# A helical minibinder against ARR17

The starting design is a 63-residue minibinder made of two helices joined by a loop, and it has no reliably predicted position on its target, the two-component response regulator ARR17 from Geobacteraceae. Every structure and effect described here is computed, and none comes from a binding measurement.

Target sequence: MKSVKILLVEDNPDDEFLTTRILCKLGYSAIDVVHQGGEALEYLFGEETHNYSTAIPIKKPDVILLDMRMPLINGIEFLEAAHANLKTHEIPVIVISSSKQEKEVNRCIELGAKAFLNKPLDSIEIGRAIVDYCPNHP

Starting design: PSPREERRRRRRDLLELMRRFRERARAPGLSAEDRRSLLEVVAVLGRLIARVDAEAAEAAARQ

Predicted starting complex, target first:
């Protein structure tokens, strides 16, 4: 099993299931899933009530797999928050989207996304992106 | 639900999320760096609320 910690941000349960199965087949077992951008922010900045003296999260993923279409806080808005924050700026983000719009791709790159992958996901493509952009990948 | 109701719900949810991050930023013993990180999230949420309000204003102007 690979020790890379993955945060998957995906609101569609079918896509969550498919993506998780691909990641498990590739040997990743440390996969946390959140279903919207607000949950992703809370994951990164910690929400555990009995730990207020250390408000910054203990759970820091090695890579974020980010779906662009989510309710409340979408992928671009999440990237804006992560890009502006010194503690999360360095976490590689791999964007997953069914959109092929050039403006959206360019904006993600401006906000620091390492890769932009189209749905349906190809296991070779996502596997390569994680290896290439995760700095602690064994 | 109508687009107007959807915008109201989104605005309410963003405000609640902003309140939660502001409260965390007030925690005693928090380093200046950690407080700044939380306040940066608050700033993003504020911009999102402004976008919702701008959409509401544009929709009203079309009627």
């Amino acid at each position: 099993m690979k020790s890379v910690k993955i945060l998957l941000v995906e609101d569609n349960p079918d896509d969550e299931f498919l993506t998780t199965r691909i990641l498990c087949k590739l040997g990743y077992s440390a996969i946390d899933v959140v279903h919207q951008g607000g949950e992703a922010l809370e994951y990164l900045f910690g929400e555990e009530t009995h730990n207020y003296s250390t408000a910054i999260p203990i759970k820091k993923p090695d890579v974020i797999l980010l779906d662009m279409r989510m309710p409340l806080i979408n992928g671009i808005e999440f990237l804006e928050a992560a890009h502006a924050n010194l503690k999360t700026h360095e976490i590689p983000v791999i964007v997953i989207s069914s959109s092929k719009q050039e403006k959206e791709v360019n904006r993600c790159i401006e906000l620091g996304a390492k890769a932009f992958l189209n749905k349906p996901l190809d296991s070779i493509e996502i596997g390569r992106a994680i290896v290439d952009y995760c700095p602690n990948h064994p | 639900p109508s687009p107007r109701e959807e915008r109201r719900r989104r605005r309410r949810d963003l405000l609640e999320l902003m309140r939660r991050f502001r409260e965390r930023a007030r925690a005693p013993g928090l380093s200046a760096e950690d407080r700044r990180s939380l306040l940066e999230v608050v700033a993003v949420l504020g911009r999102l609320i402004a976008r919702v309000d701008a959409e509401a204003a544009e929709a009203a102007a079309r009627q």

Each mutant is built from and compared with the current lead, initially the starting design. Residues belong to the binder unless marked as the target's.

## Position 21 on helix 1

F21W makes the modelled interaction weaker. Neither the phenylalanine design nor its bulkier tryptophan version can be placed with confidence, so there are no dependable contacts to explain the difference.

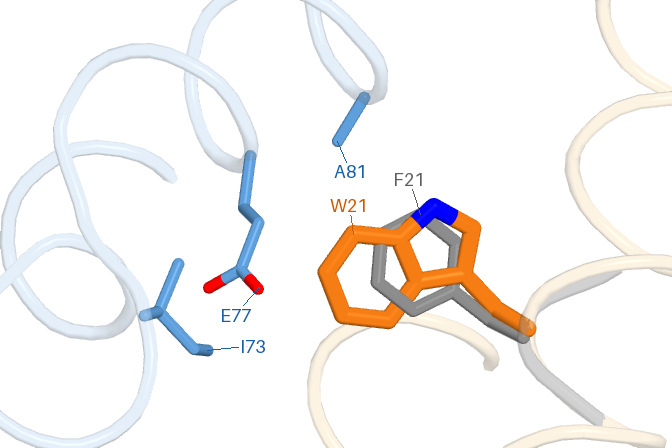
F21W near target I73, E77 and A81, with the old binder laid onto the new pose, the old side chain gray, the new one orange and target residues blue. Here and below, any dashes link polar atoms that lie close in one sampled model; the text counts only contacts that most of the models share.

With F21L, the modelled interaction also gets weaker. Trading the aromatic ring for a smaller, branched side chain leaves the binder's placement unresolved, and the starting design remains the current lead.

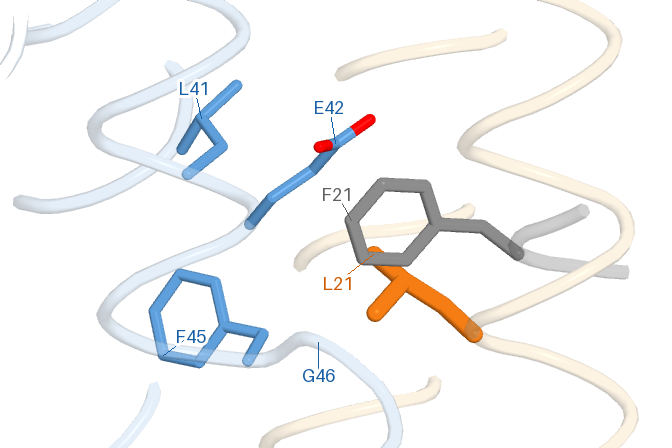
F21L beside target L41, E42, F45 and G46.

## Positions 44 and 51 on helix 2

V44F makes the modelled interaction much stronger. The binder now takes a defined position, with F44 against target L41, I73, E77 and A81. The ring probably reaches into this largely nonpolar patch in a way that the short valine cannot. This mutant becomes the current lead.

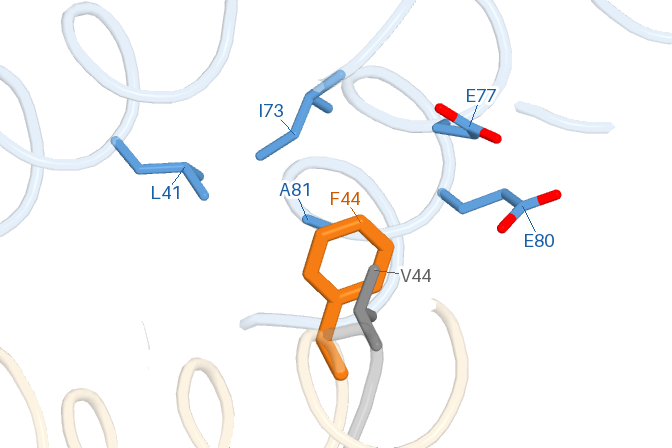
V44F among target L41, I73, E77, E80 and A81.

Two turns along the helix, R51F weakens the modelled interaction. R51 forms a salt bridge with target E80, whereas the uncharged phenylalanine finds no lasting partner. R10 also loses its packing against target L72, and L48 against target I73. This site appears to favor charge pairing over another ring, and R51 stays.

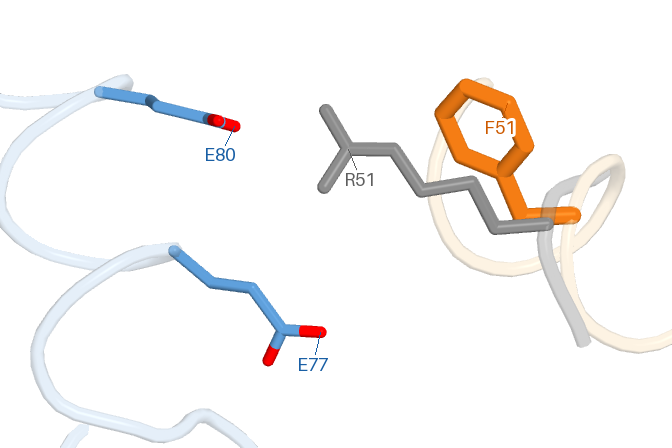
R51F next to target E77 and E80.

## Position 17 on helix 1

The modelled interaction gets much weaker with L17W. Leucine rests against target E42, and tryptophan extends that contact to target G38 and E39. However, L14 comes away from target L72, and F44 from target I73. The large indole may gain its contacts by disturbing more useful packing nearby, and it is not kept.

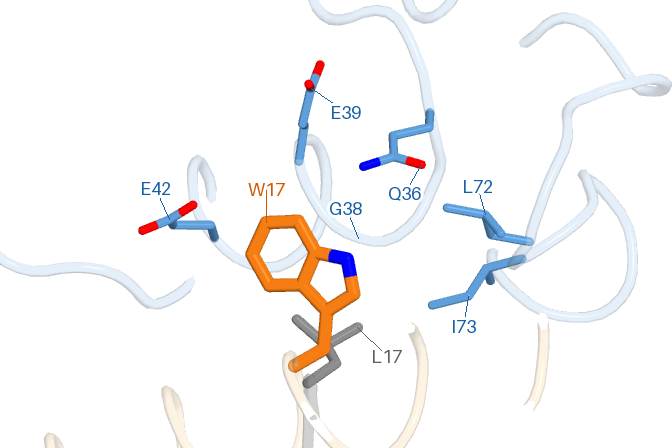
L17W with target G38, E39, E42, L72 and I73.

## The loop and the flanking helices

A27R in the loop and E40Q on helix 2 together strengthen the modelled interaction. A27 has no steady partner, while the longer R27 reaches target Y52. E40 hydrogen-bonds to target N85; Q40 instead lies against that residue and hydrogen-bonds to the backbone of target L86. R36 and S37 also settle against target L86.

Glutamine can donate hydrogen bonds as well as accept them, which may suit this target loop, but the contributions of the two mutations cannot be separated. Both join V44F in the current lead.

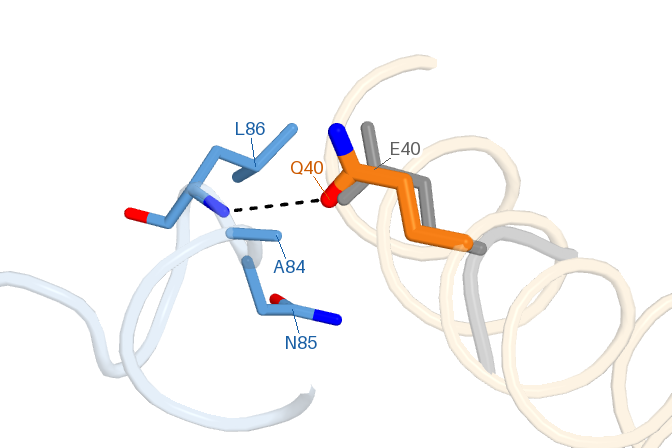
E40Q alongside target A84, N85 and L86.

F21W, tried on this background, gives a stronger modelled interaction. Either ring lies against target L41, E42 and F45. Elsewhere, L38 gains contact with target F45, while packing is lost between L14 and target I73 and between L17 and target E42.

The broader ring may cover the same patch more fully. Since it is unfavorable in the starting design, its benefit seems to depend on the rest of the interface holding it in place. The current lead now carries F21W, A27R, E40Q and V44F.

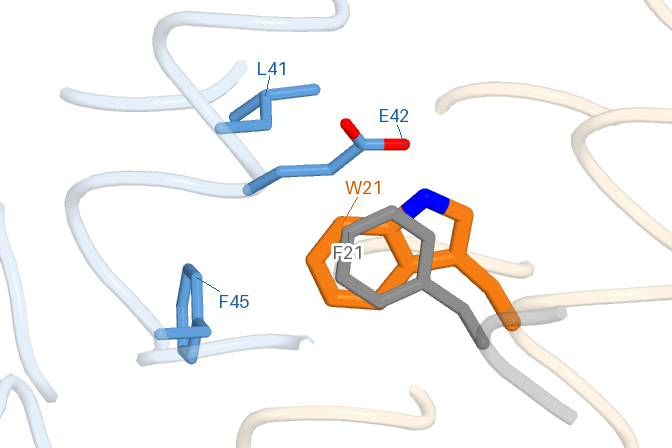
F21W against target L41, E42 and F45.

Pairing G29I in the loop with S37E on helix 2 leaves the modelled interaction much weaker. Position 29 makes no steady contact in either form. S37 hydrogen-bonds with target N85, including through backbone, and nestles against target L86 and K87. E37 retains only target K87, with which it adds a salt bridge.

E33 and R36 lose target L86, Q40 exchanges packing for a hydrogen bond at target N85, and F44 picks up target L41. Glutamate may be too long for the serine's close fit, although replacing glycine could also strain the binder's loop. Neither mutation is kept.

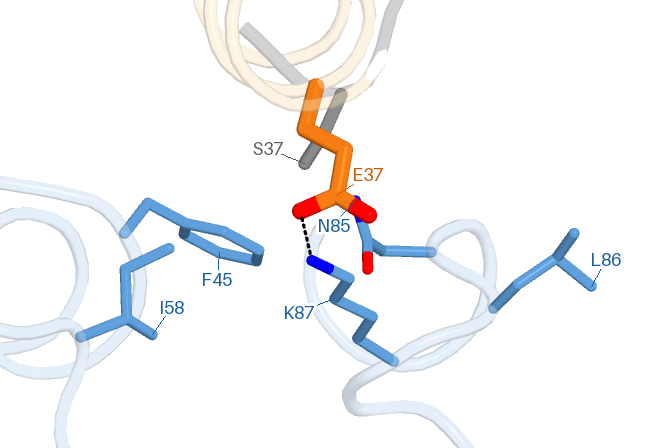
S37E near target F45, N85, L86 and K87.

## The middle of helix 2

F44M sharply weakens the modelled interaction. In the current lead, F44 touches target I73, E77 and A81. Methionine holds only the last of these, and Q40 stops packing against target N85. Nonpolar character alone seems insufficient, perhaps because a flexible chain lacks the ring's broad, rigid surface.

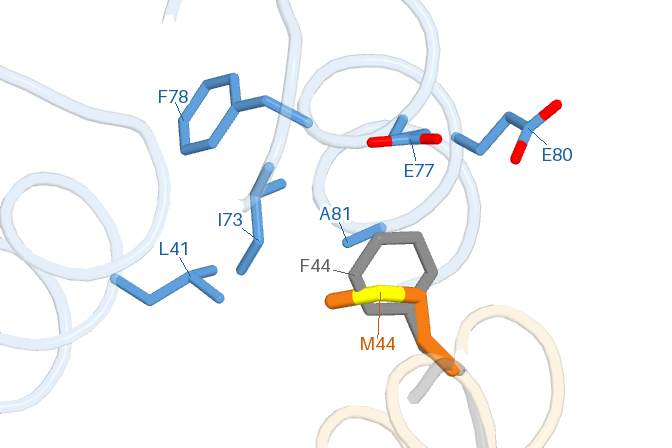
F44M among target L41, I73, E77, F78 and A81.

## The face of helix 1 and the start of helix 2

L17A combined with E33M gives a much weaker modelled interaction. In the current lead, L17 only grazes target E42, L72 and I73, and E33, early in helix 2, rests against target L86 and K87. The mutant has no dependable placement, and this pair alone cannot show whether the smaller residue at 17 or the uncharged one at 33 is responsible.

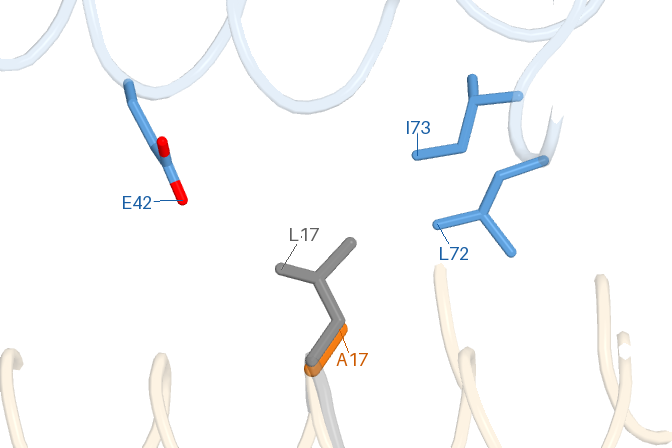
L17A near target E42, L72 and I73, with the mutant laid onto the earlier design's pose.

With W21R and E33I, the modelled interaction again gets much weaker. W21's contacts with target L41, E42 and F45, and E33's with target L86 and K87, give way to an uncertain pose. Arginine could in principle pair with target E42, but is probably a poor substitute for a ring on the nonpolar neighbors. The isoleucine may contribute too.

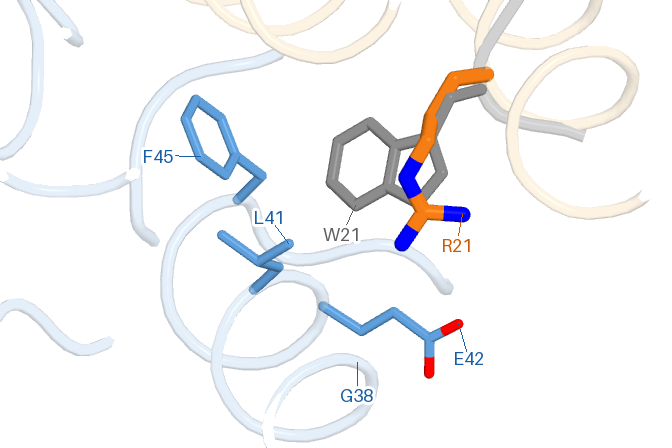
W21R near target L41, E42 and F45, with the mutant overlaid on the earlier design's pose.

W21N on its own greatly weakens the modelled interaction. With a small polar amide replacing the indole that covers target L41, E42 and F45, the binder can no longer be reliably positioned. This supports a need for a large nonpolar surface at 21.

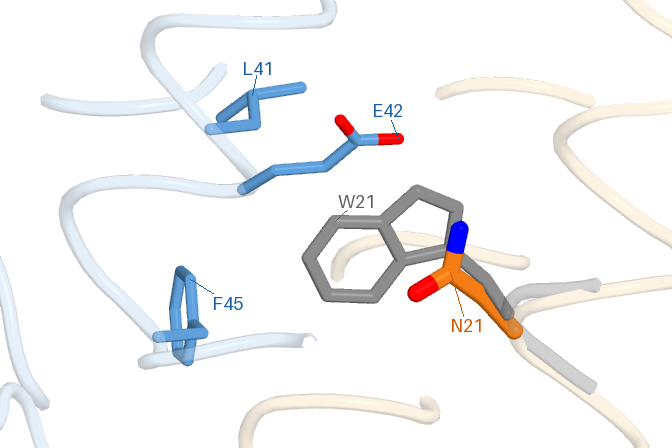
W21N beside target L41, E42 and F45, with the mutant placed in the earlier design's pose.

A much weaker modelled interaction follows from D13M plus R24V, both on helix 1. Position 13 touches target L72 either way. R24 hydrogen-bonds to the backbone of target F45 and lies along target E47, whereas valine makes no lasting contact; R36 also lets go of target L86. Losing arginine's reach and hydrogen bond is a plausible cause, though D13M cannot be excluded. The current lead is unchanged.

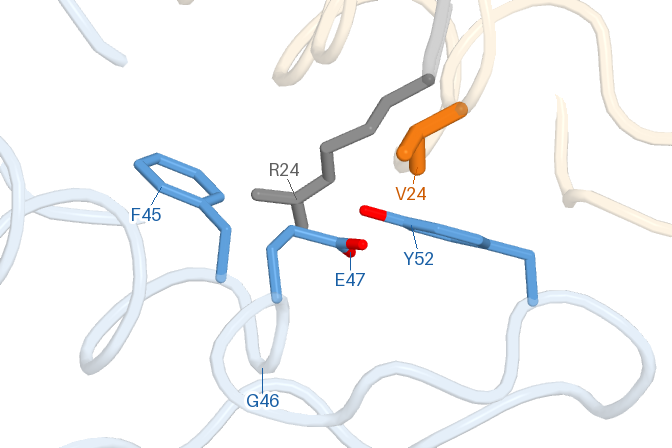
R24V with target F45, G46, E47 and Y52.

## Along the face of helix 2

E33Q with Q40W makes the modelled interaction weaker. Position 33 leaves target L86 and K87 and merely brushes target I58. W40 gives up glutamine's hydrogen bond to the backbone of target L86 and spreads over target F45, A81, A84 and N85.

The binder shifts as well. R24 gains a salt bridge to target E47, and D34 packs against that residue while losing its salt bridge to target K87. S37 swaps a backbone hydrogen bond with target N85 for one with target F45, and R36 leaves target L86. The new contacts apparently do not repay those lost along the target's N85–K87 loop, and the pair is dropped.

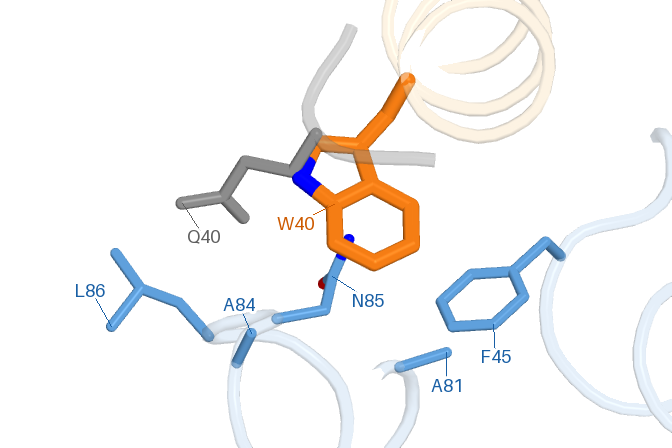
Q40W among target F45, A81, A84, N85 and L86.

L48R leaves the modelled interaction far weaker. Leucine sits against target I73 and E77, one turn from F44, while the arginine mutant has no well-defined pose. Although target E77 offers an opposite charge, the likely need here is nonpolar cover for target I73.

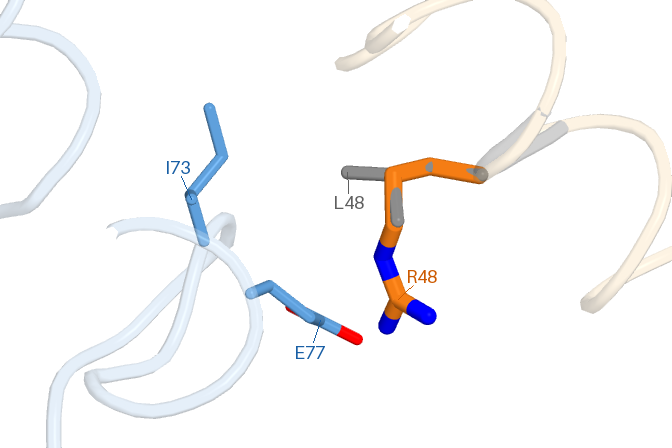
L48R near target I73 and E77, with the mutant laid onto the earlier design's pose.

## The side chains around target I73

L17A alone makes the modelled interaction much weaker. Leucine's contacts with target E42, L72 and I73 are light, yet trimming it is enough to leave the pose uncertain, even without E33M. Those contacts hardly explain so large an effect. Since tryptophan also fares poorly here, leucine may be the size that supports the neighboring side chains.

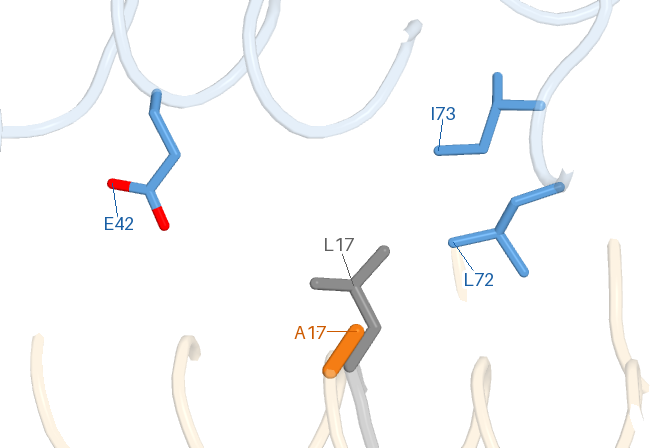
L17A beside target E42, L72 and I73.

The modelled interaction gets far weaker with F44H. Histidine hydrogen-bonds to the backbone of target E77 and touches target E80 and A81, but lacks phenylalanine's contact with target I73. Methionine loses that contact too, which suggests that a nonpolar ring reaching target I73 is worth more than an added hydrogen bond.

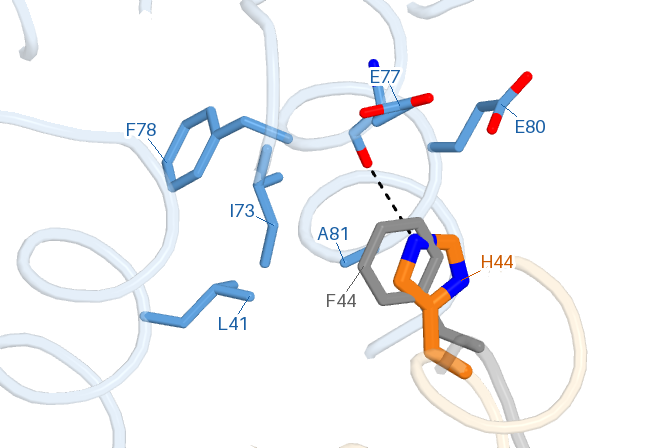
F44H among target I73, E77, E80 and A81.

## Position 33 and the target's N85–K87 loop

E33Q by itself weakens the modelled interaction greatly. Glutamate lies against target L86 and K87, while the similarly sized glutamine holds no steady contact. The negative charge may help by attracting target K87 or stabilizing the start of helix 2, though E33 shows no salt bridge to the target. The loss is milder when Q40W accompanies E33Q, so the tryptophan may partly compensate in that shifted pose.

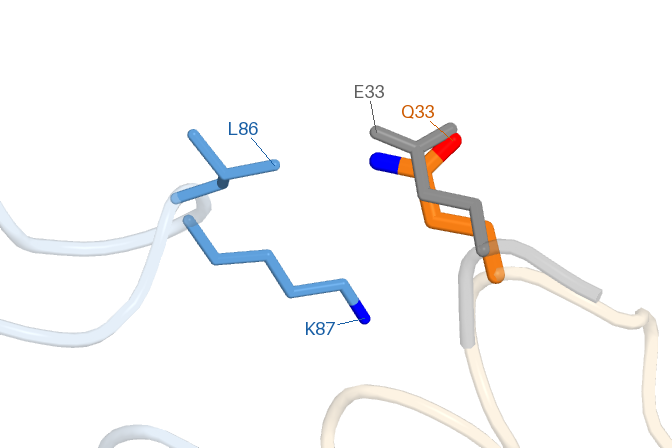
E33Q next to target L86 and K87.

## The whole interface

The best design overall carries F21W, A27R, E40Q and V44F. Its modelled interaction is much stronger than that of the starting design, and its interface is predicted with confidence.

Final design: PSPREERRRRRRDLLELMRRWRERARRPGLSAEDRRSLLQVVAFLGRLIARVDAEAAEAAARQ

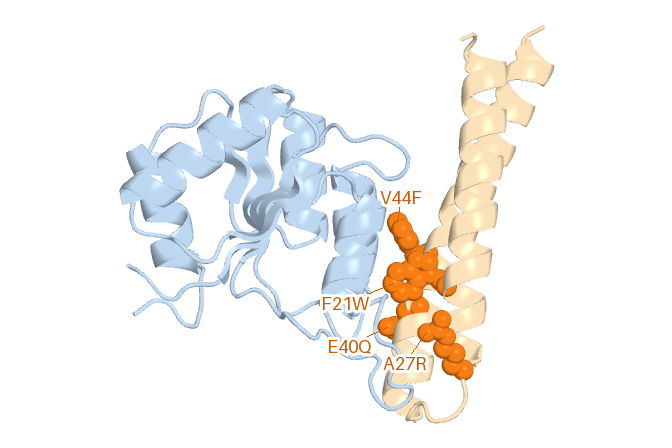
The whole final complex, with the target pale blue, the binder pale orange and the side chains that differ from the start as orange spheres.

The predictions favor a nonpolar center built from both helices. Phenylalanine at 44, the clearest single gain, covers target I73, E77 and A81, with leucine at 48 beside it. Once the binder is seated, tryptophan at 21 suits target L41, E42 and F45, while L38 and V41 also meet target F45. Position 17 does best with the medium-sized leucine.

Around that center, the predictions favor polar side chains matched to their partners. R10, R20 and R51 form salt bridges with target E77, E42 and E80, respectively, and R24 and R27 reach the backbone of target F45 and target Y52. The target's N85–K87 loop is met by acidic residues at 33 and 34, a small serine at 37 and glutamine at 40. Support for 24, 27, 37 and 40 comes only from paired mutations, and for 10, 20, 34, 38 and 41 only from contacts.

The predictions argue against small or polar residues at 21, flexible or polar replacements at 44, a positive charge at 48, much larger or smaller residues at 17, and removing the charge at 33 or 51. They favor added bulk where it fills a nonpolar patch and leaves the main surrounding contacts in place.